Interviewer: The target is a JAB domain-containing protein from Bacillales, possibly just one domain of it, and the binder is an 83-residue minibinder.

Target sequence: MVFLLPNEKRFVIRRDPLDKMLQYKQLNRYDKEAGGILIGRILLENGNFIVDDVSEPMKQDIRTRITFKRAPNGHQEYFDQKWAESQGRCFYLGEWHTHPEPVPNPSPVDILGWKRIMSLEHEVETLFFIIIGQRQINVWFGNPINKEIKQIHIKGEISDGKEKS

Starting binder sequence: MSEKEFYRAILKELLKIARELYEKGKKYSSISKFRLERAYNTIQYVEKELEKGDSSVQELKMLIKLLKVQIRIMESQLKKAEQ

Predicted complex (target, then binder):
Amino acid sequence: MVFLLPNEKRFVIRRDPLDKMLQYKQLNRYDKEAGGILIGRILLENGNFIVDDVSEPMKQDIRTRITFKRAPNGHQEYFDQKWAESQGRCFYLGEWHTHPEPVPNPSPVDILGWKRIMSLEHEVETLFFIIIGQRQINVWFGNPINKEIKQIHIKGEISDGKEKS
Amino acid sequence: MSEKEFYRAILKELLKIARELYEKGKKYSSISKFRLERAYNTIQYVEKELEKGDSSVQELKMLIKLLKVQIRIMESQLKKAEQ
């Protein structure tokens, strides 16, 4: 999936991490919210963001039908492993979670949580927040410097972004 | 001086700063191993790209951004550690 940023850069979700997130869609009345972290690259040649992997819900996470709060240690360990496997070349790019609604919108709790994340020290100038709805995936980006949060939109049926290493 | 030579010179100066901050940071147990490893790996990556010598102007600008982020973080960590 390819999303357009205001500065003509692209946010790309690769198939494997997309499929990981989609398996947790809240299609049934009792399904709990799921979520995790986004792990990926920033391409040198164009500054595009590529999500290469995501973490998945862990035992110590808090999950209800309407709530997902990740516990820090397990997801941090997952990132550290992927960081080592990439030889230090991957980044924390943000977070994802599911909503039990067809077209998802962030709650006030989601917005506050995203602002708390953006107040931490980050290695990136842009963070991404994904909500997986029942029928639609919506993405926001945030700027840790000015704390603005804006929705970004899918590029039409034009090609997925090209990767370069 | 070409535009590439200009940005390569900036990267060499930023590498000097980043190496100094990294070496200082190693002395403080309060600065996490992860923070030190991120700075080290970024320094190594930039050094390797400069050695290859085939980076475009846009790629050099991106390397400058990556290194400046590590410098900013290490300065913040050192300021807290030295209090």

Where does the binder sit?

Designer: Its second and third helices lie against a site that includes the target's helical F79, D80 and W83, strand residue F91, and loop residues L44, E45, R89, E121 and E123. All structures and binding changes here are computed, not measured, and reflect how a model rates each variant's predicted interface.

Interviewer: Each design mutates the best binder so far, the parent. What is the verdict on Y45→W, in helix 2?

Designer: Beneficial, the model predicts, and it becomes the parent. The tyrosine hydrogen-bonds to target R89 and rests against it. Tryptophan gives up that bond but touches both R89 and target L44, so its broader ring probably covers this surface better.

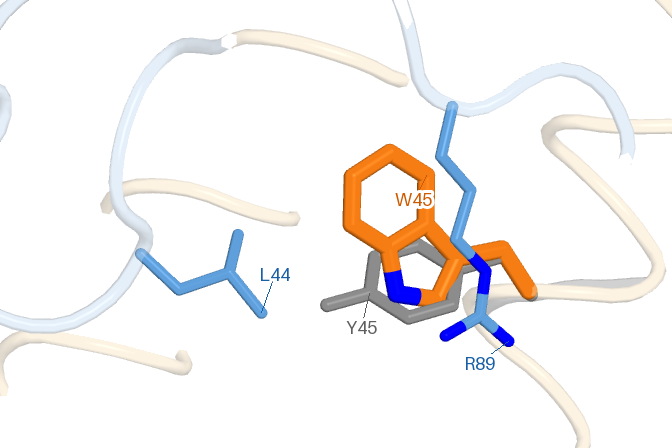
Y45→W is shown with the old side chain in gray, the new one in orange and target L44 and R89 in blue. Only one of the repeated predictions is pictured each time, with dashes for its possible hydrogen bonds; the text goes by what most predictions agree on, which may be fewer bonds.

Interviewer: What does E59→D/L63→F, in helix 3, do to affinity?

Designer: It sharply lowers predicted affinity. Both original residues lean on target L44, and the variant cannot be placed reliably. A shorter acid or a bulkier ring might spoil that fit, but their effects can't be separated.

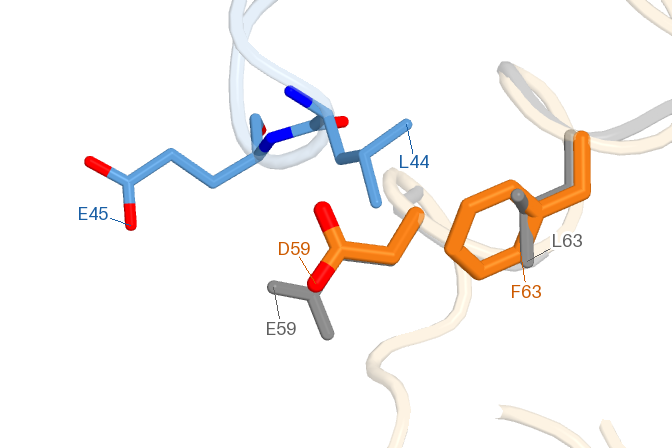
E59→D/L63→F is overlaid on the parent's pose beside target L44 and E45.

Interviewer: Does R38→D/L63→K/R72→E undermine what the parent does well?

Designer: Yes, severely, and no dependable binding mode is predicted. In the parent, R38 lies against target F79 and W83 and pairs with E123, L63 touches target L44, and R72 hydrogen-bonds to the backbone of target H122. New acids near an acidic loop could be repelled, and lysine may suit L44 poorly.

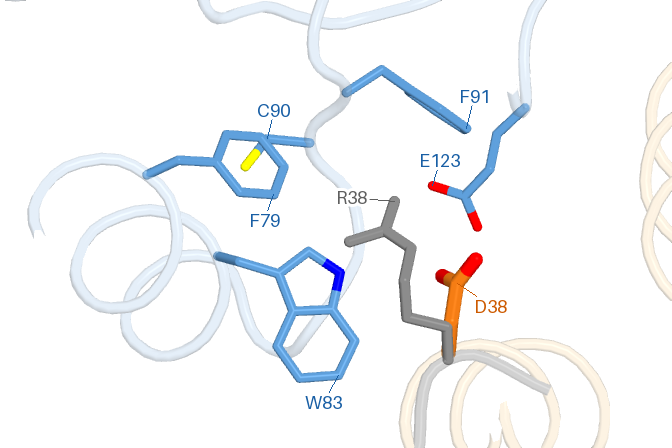
R38→D is overlaid on the parent's pose among target F79, W83 and E123.

Interviewer: Verdict on M62→V, in helix 3?

Designer: Neutral in the prediction, so the parent stays. Methionine reaches target L44 and G47, while valine reaches only L44. Binder E49 also picks up L44, and R72 loses its backbone bond. A smaller hydrophobic residue seems sufficient here.

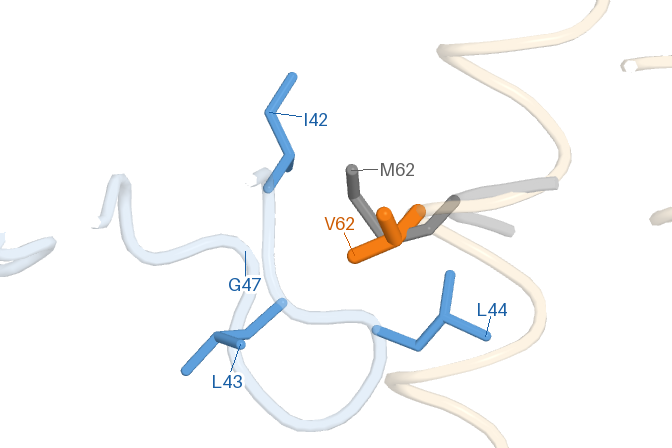
M62→V is shown with target I42, L44 and G47.

Interviewer: What does M62→F do to affinity?

Designer: It lowers modelled affinity and leaves the binder's placement uncertain. Since methionine and valine both fit beside target L44, I infer that a rigid aromatic ring is too bulky or awkwardly shaped for the space.

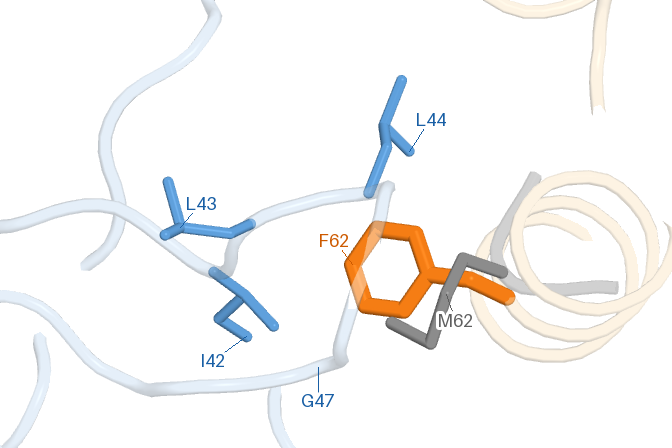
M62→F is shown beside target I42, L44 and G47.

Interviewer: Does F34→I/Q70→Y undermine the parent?

Designer: No, it is predicted to keep pace, though it isn't adopted. In helix 2, F34 rests on target F79 and W83, whereas isoleucine only grazes D80. In helix 3, tyrosine preserves glutamine's hydrogen bond to target E123 and adds packing. Binder R38 also gains a salt bridge to target D80, so gains may offset losses.

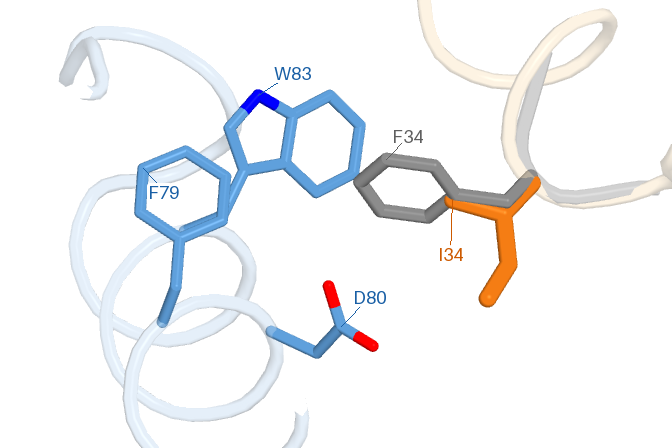
F34→I is shown with target F79, D80 and W83.

Interviewer: What is the verdict on S76→Y, in helix 3?

Designer: A predicted benefit, and it is carried forward. Serine and tyrosine alike only brush target E121, and binder R72 loses its bond to the target's H122 backbone. The contacts don't explain this gain.

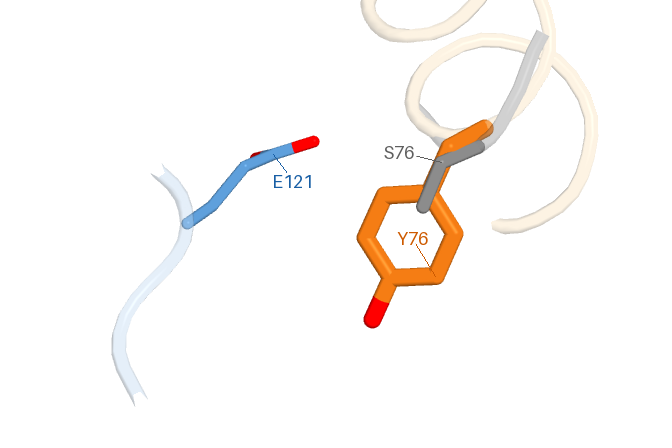
S76→Y is shown near target E121.

Interviewer: How does E37→D/N41→A/K48→E, all in helix 2, affect affinity?

Designer: It raises computed affinity, giving a new parent. Position 37 still touches target W83, and position 41 still touches W83 and G88. At 48, a lysine close to the similarly charged target R89 becomes a glutamate that pairs with it. Binder R35 and K65 also gain salt bridges to target E121 and E125, respectively. The charge reversal is a plausible cause, but it isn't isolated.

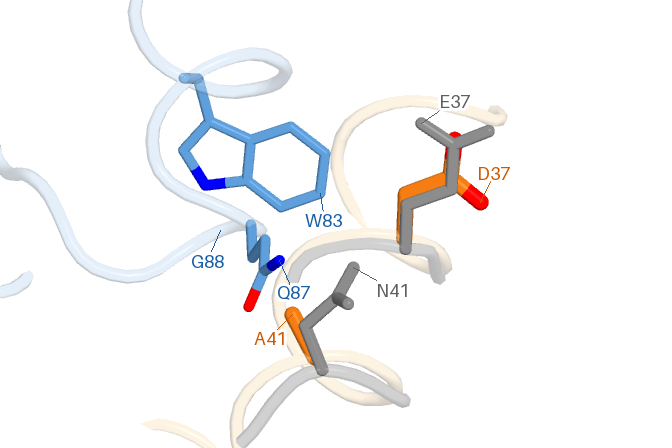
E37→D/N41→A is shown with target W83, Q87 and G88.

Interviewer: Does E59→T/Q70→F undermine that parent?

Designer: Yes, the predicted loss is large. Threonine keeps target L44 and replaces a repulsion from target E45 with a hydrogen bond, which looks helpful. But phenylalanine can only rest against target E123, where glutamine hydrogen-bonds, and helix 2 loses contacts with target F79, G88 and C90. I suspect position 70, though either mutation could contribute.

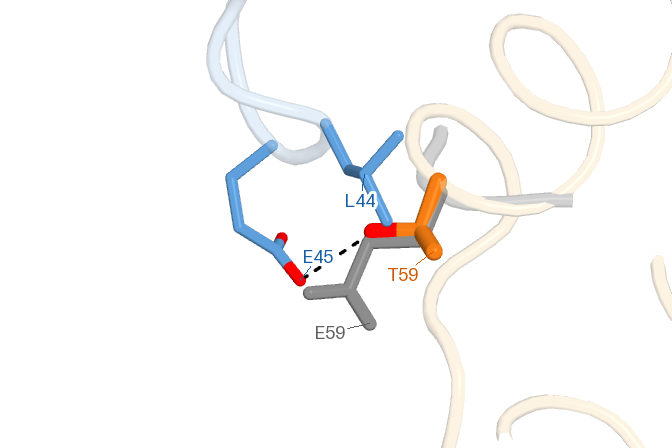
E59→T is shown with target L44 and E45.

Interviewer: Verdict on R35→V/R38→A, in helix 2?

Designer: Strongly detrimental in the model, which finds no trustworthy placement. Binder R35 forms salt bridges with target E121 and E123. R38 pairs with E123 too, lies on target W83 and bonds to the C90 backbone. Small nonpolar residues cannot supply that charge complementarity, which probably anchors the helix.

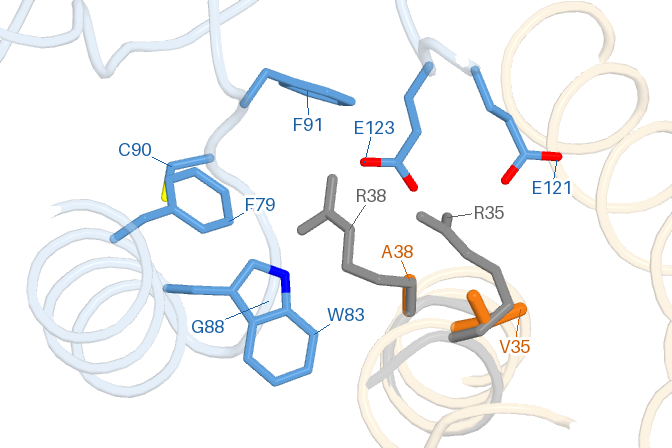
R35→V/R38→A is overlaid on the parent's pose near target W83, C90, E121 and E123.

Interviewer: What does W45→M/Y76→S do to affinity?

Designer: Expected affinity falls steeply, and the docking becomes uncertain. The parent's W45 spans target L44, R89 and F91, a surface that slender methionine may not cover. Y76 only skims target E121, but reverting it undoes an earlier gain, so both mutations may matter.

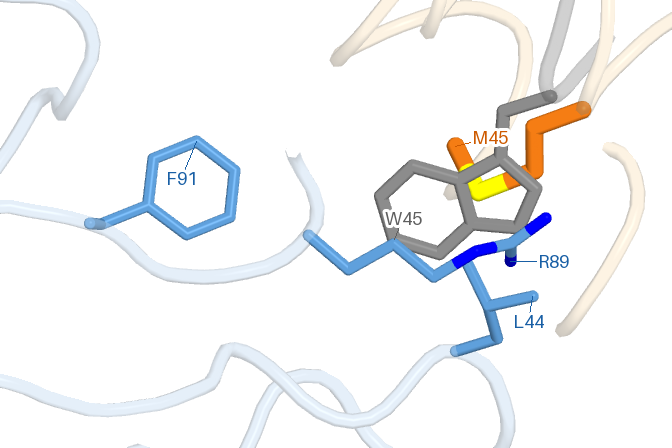
W45→M is shown with target L44, R89 and F91.

Interviewer: Does M62→V/V69→A/Q77→K, along helix 3, undermine the parent?

Designer: No, predicted binding keeps pace, and the parent is retained. Valine at 62 holds target L44 but not G47, alanine at 69 still meets E123, and lysine at 77 gives up a faint contact with E121. These positions seem forgiving. Binder R38 also loses its bond to target C90 without an evident net cost.

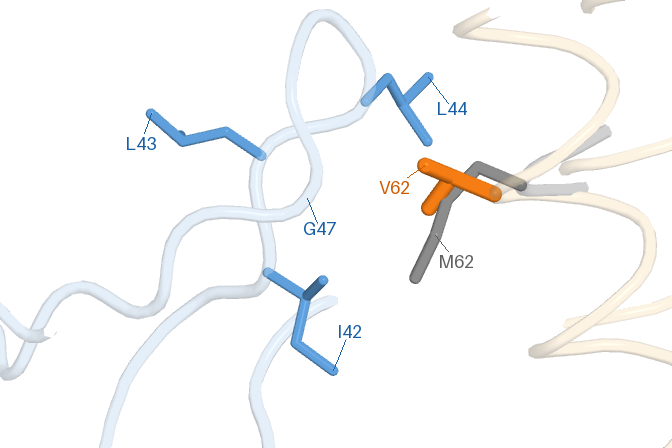
M62→V is shown next to target I42, L44 and G47.

Interviewer: What is the verdict on R38→L?

Designer: Highly detrimental, by prediction. Leucine still lies against target W83 and E123, but cannot make arginine's salt bridge to E123 or its hydrogen bond to the C90 backbone. This single mutation suggests that packing is not enough here and that the charged tip matters.

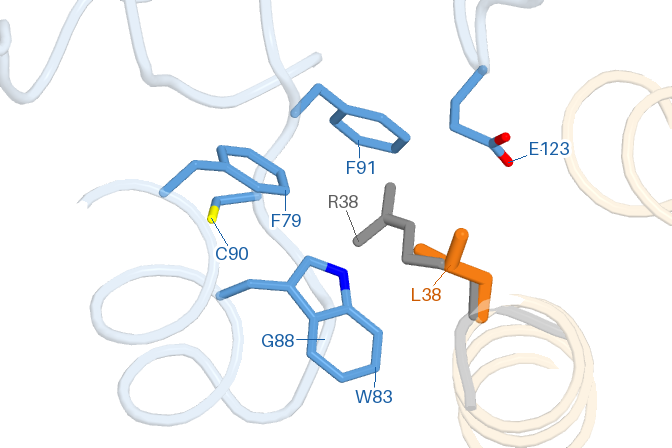
R38→L is shown among target W83, C90 and E123.

Interviewer: What does Q70→F alone do to affinity?

Designer: It greatly lowers predicted affinity. Glutamine's hydrogen bond to target E123 disappears, phenylalanine finds no lasting partner, and binder A41 slips off target G88. Tyrosine keeps that bond in the neutral F34→I/Q70→Y design, so the missing donor is a likelier problem than ring size.

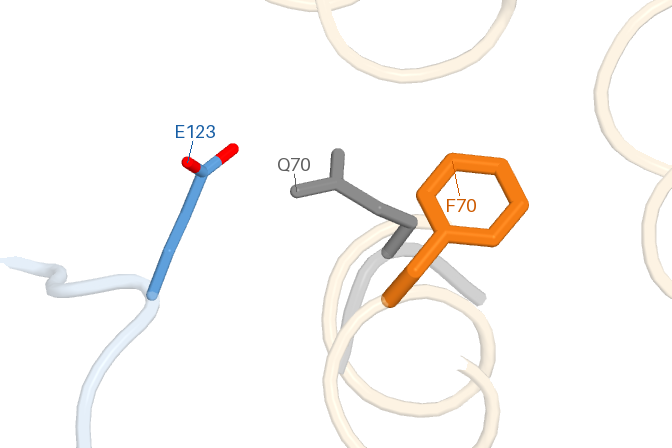
Q70→F is shown with target E123.

Interviewer: Does A41→I undermine the parent?

Designer: Yes, modelled binding weakens. Both residues touch target W83 and G88, and binder R38 even gains contact with target F91, so the contacts offer no clear reason. Perhaps isoleucine, which branches close to the backbone, crowds a spot that accepts alanine or asparagine.

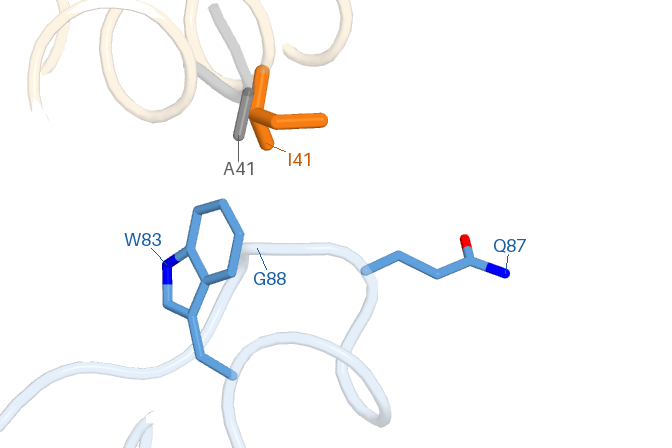
A41→I is shown with target W83, Q87 and G88.

Interviewer: Verdict on W45→Y/E59→W/M62→W?

Designer: Very detrimental in the prediction, with no reliable arrangement of the complex. All three parent residues touch target L44. Tyrosine reverses the earlier gain at 45, and the new tryptophans may overfill the space around that loop, though no single mutation can be blamed.

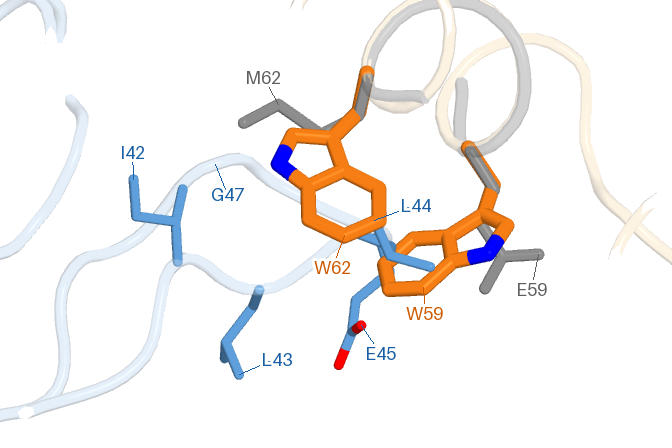
E59→W/M62→W is overlaid on the parent's pose by target L44, E45 and G47.

Interviewer: What does F34→R/Y40→L, in helix 2, do to affinity?

Designer: It raises predicted affinity, and both mutations are kept. Position 34 trades contact with target F79 for a salt bridge to D80, while binder R38 picks up F79 and releases the target's C90 backbone. Neither residue at 40 steadily touches the target. The new charge pair is the visible explanation, but leucine could help indirectly.

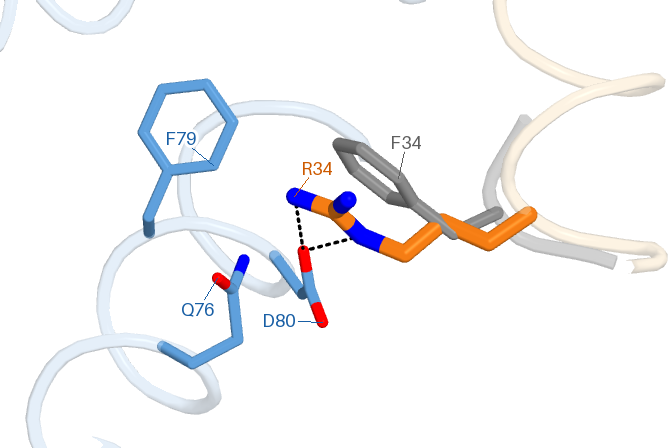
F34→R is shown with target Q76, F79 and D80.

Interviewer: Does Q70→F undermine this new parent?

Designer: Yes, computed binding weakens, though less than before, and glutamine stays. The ring now rests on target E123 but cannot hydrogen-bond to it, and binder R35 loses its salt bridge to E123. Extra packing by binder E49 and I73 apparently doesn't compensate.

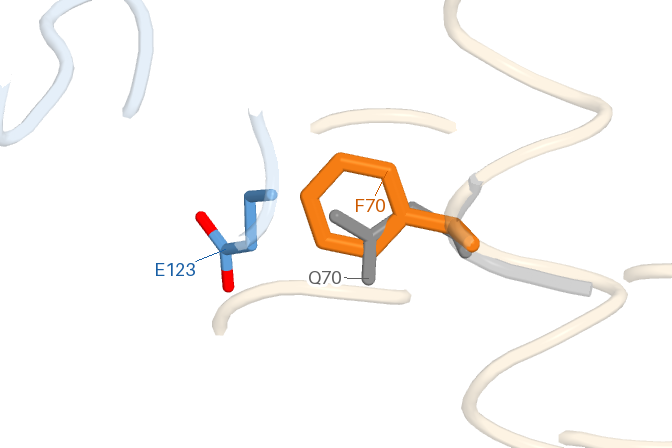
Q70→F is shown beside target E123.

Interviewer: Which design is best overall?

Designer: The one carrying F34→R/E37→D/Y40→L/N41→A/Y45→W/K48→E/S76→Y. It is predicted to bind far better than the start, with a confidently modelled interface.

Final binder sequence: MSEKEFYRAILKELLKIARELYEKGKKYSSISKRRLDRALATIQWVEEELEKGDSSVQELKMLIKLLKVQIRIMEYQLKKAEQ

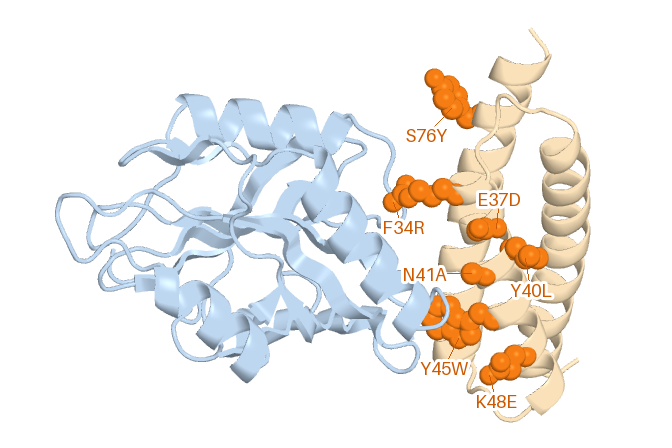
The whole final complex is shown with the target in pale blue, the binder in pale orange and side chains that differ from the start as orange spheres.

Interviewer: So what does this target want from a binder?

Designer: The predictions favor positive charges and hydrogen-bond donors facing the target's E121 and E123 loop. The clearest evidence is for arginine at binder position 38 and a donor such as glutamine at 70, with R35 alongside. Binder R34 opposite target D80, and E48 opposite target R89, extend the charge matching, although each arrives with other mutations.

They also favor tryptophan at binder 45, spread over target L44, R89 and F91, and a small residue at 41 against target W83. Moderately sized hydrophobic residues complete the interface, with binder M62 and L63 on target L44 and binder L66 on target F91. Tyrosine at 76 is favored for reasons that remain unclear.

They argue against removing the charge at binder 38, placing phenylalanine at 70 or isoleucine at 41, and adding aromatic bulk to helix 3 where it meets target L44, most clearly at 62.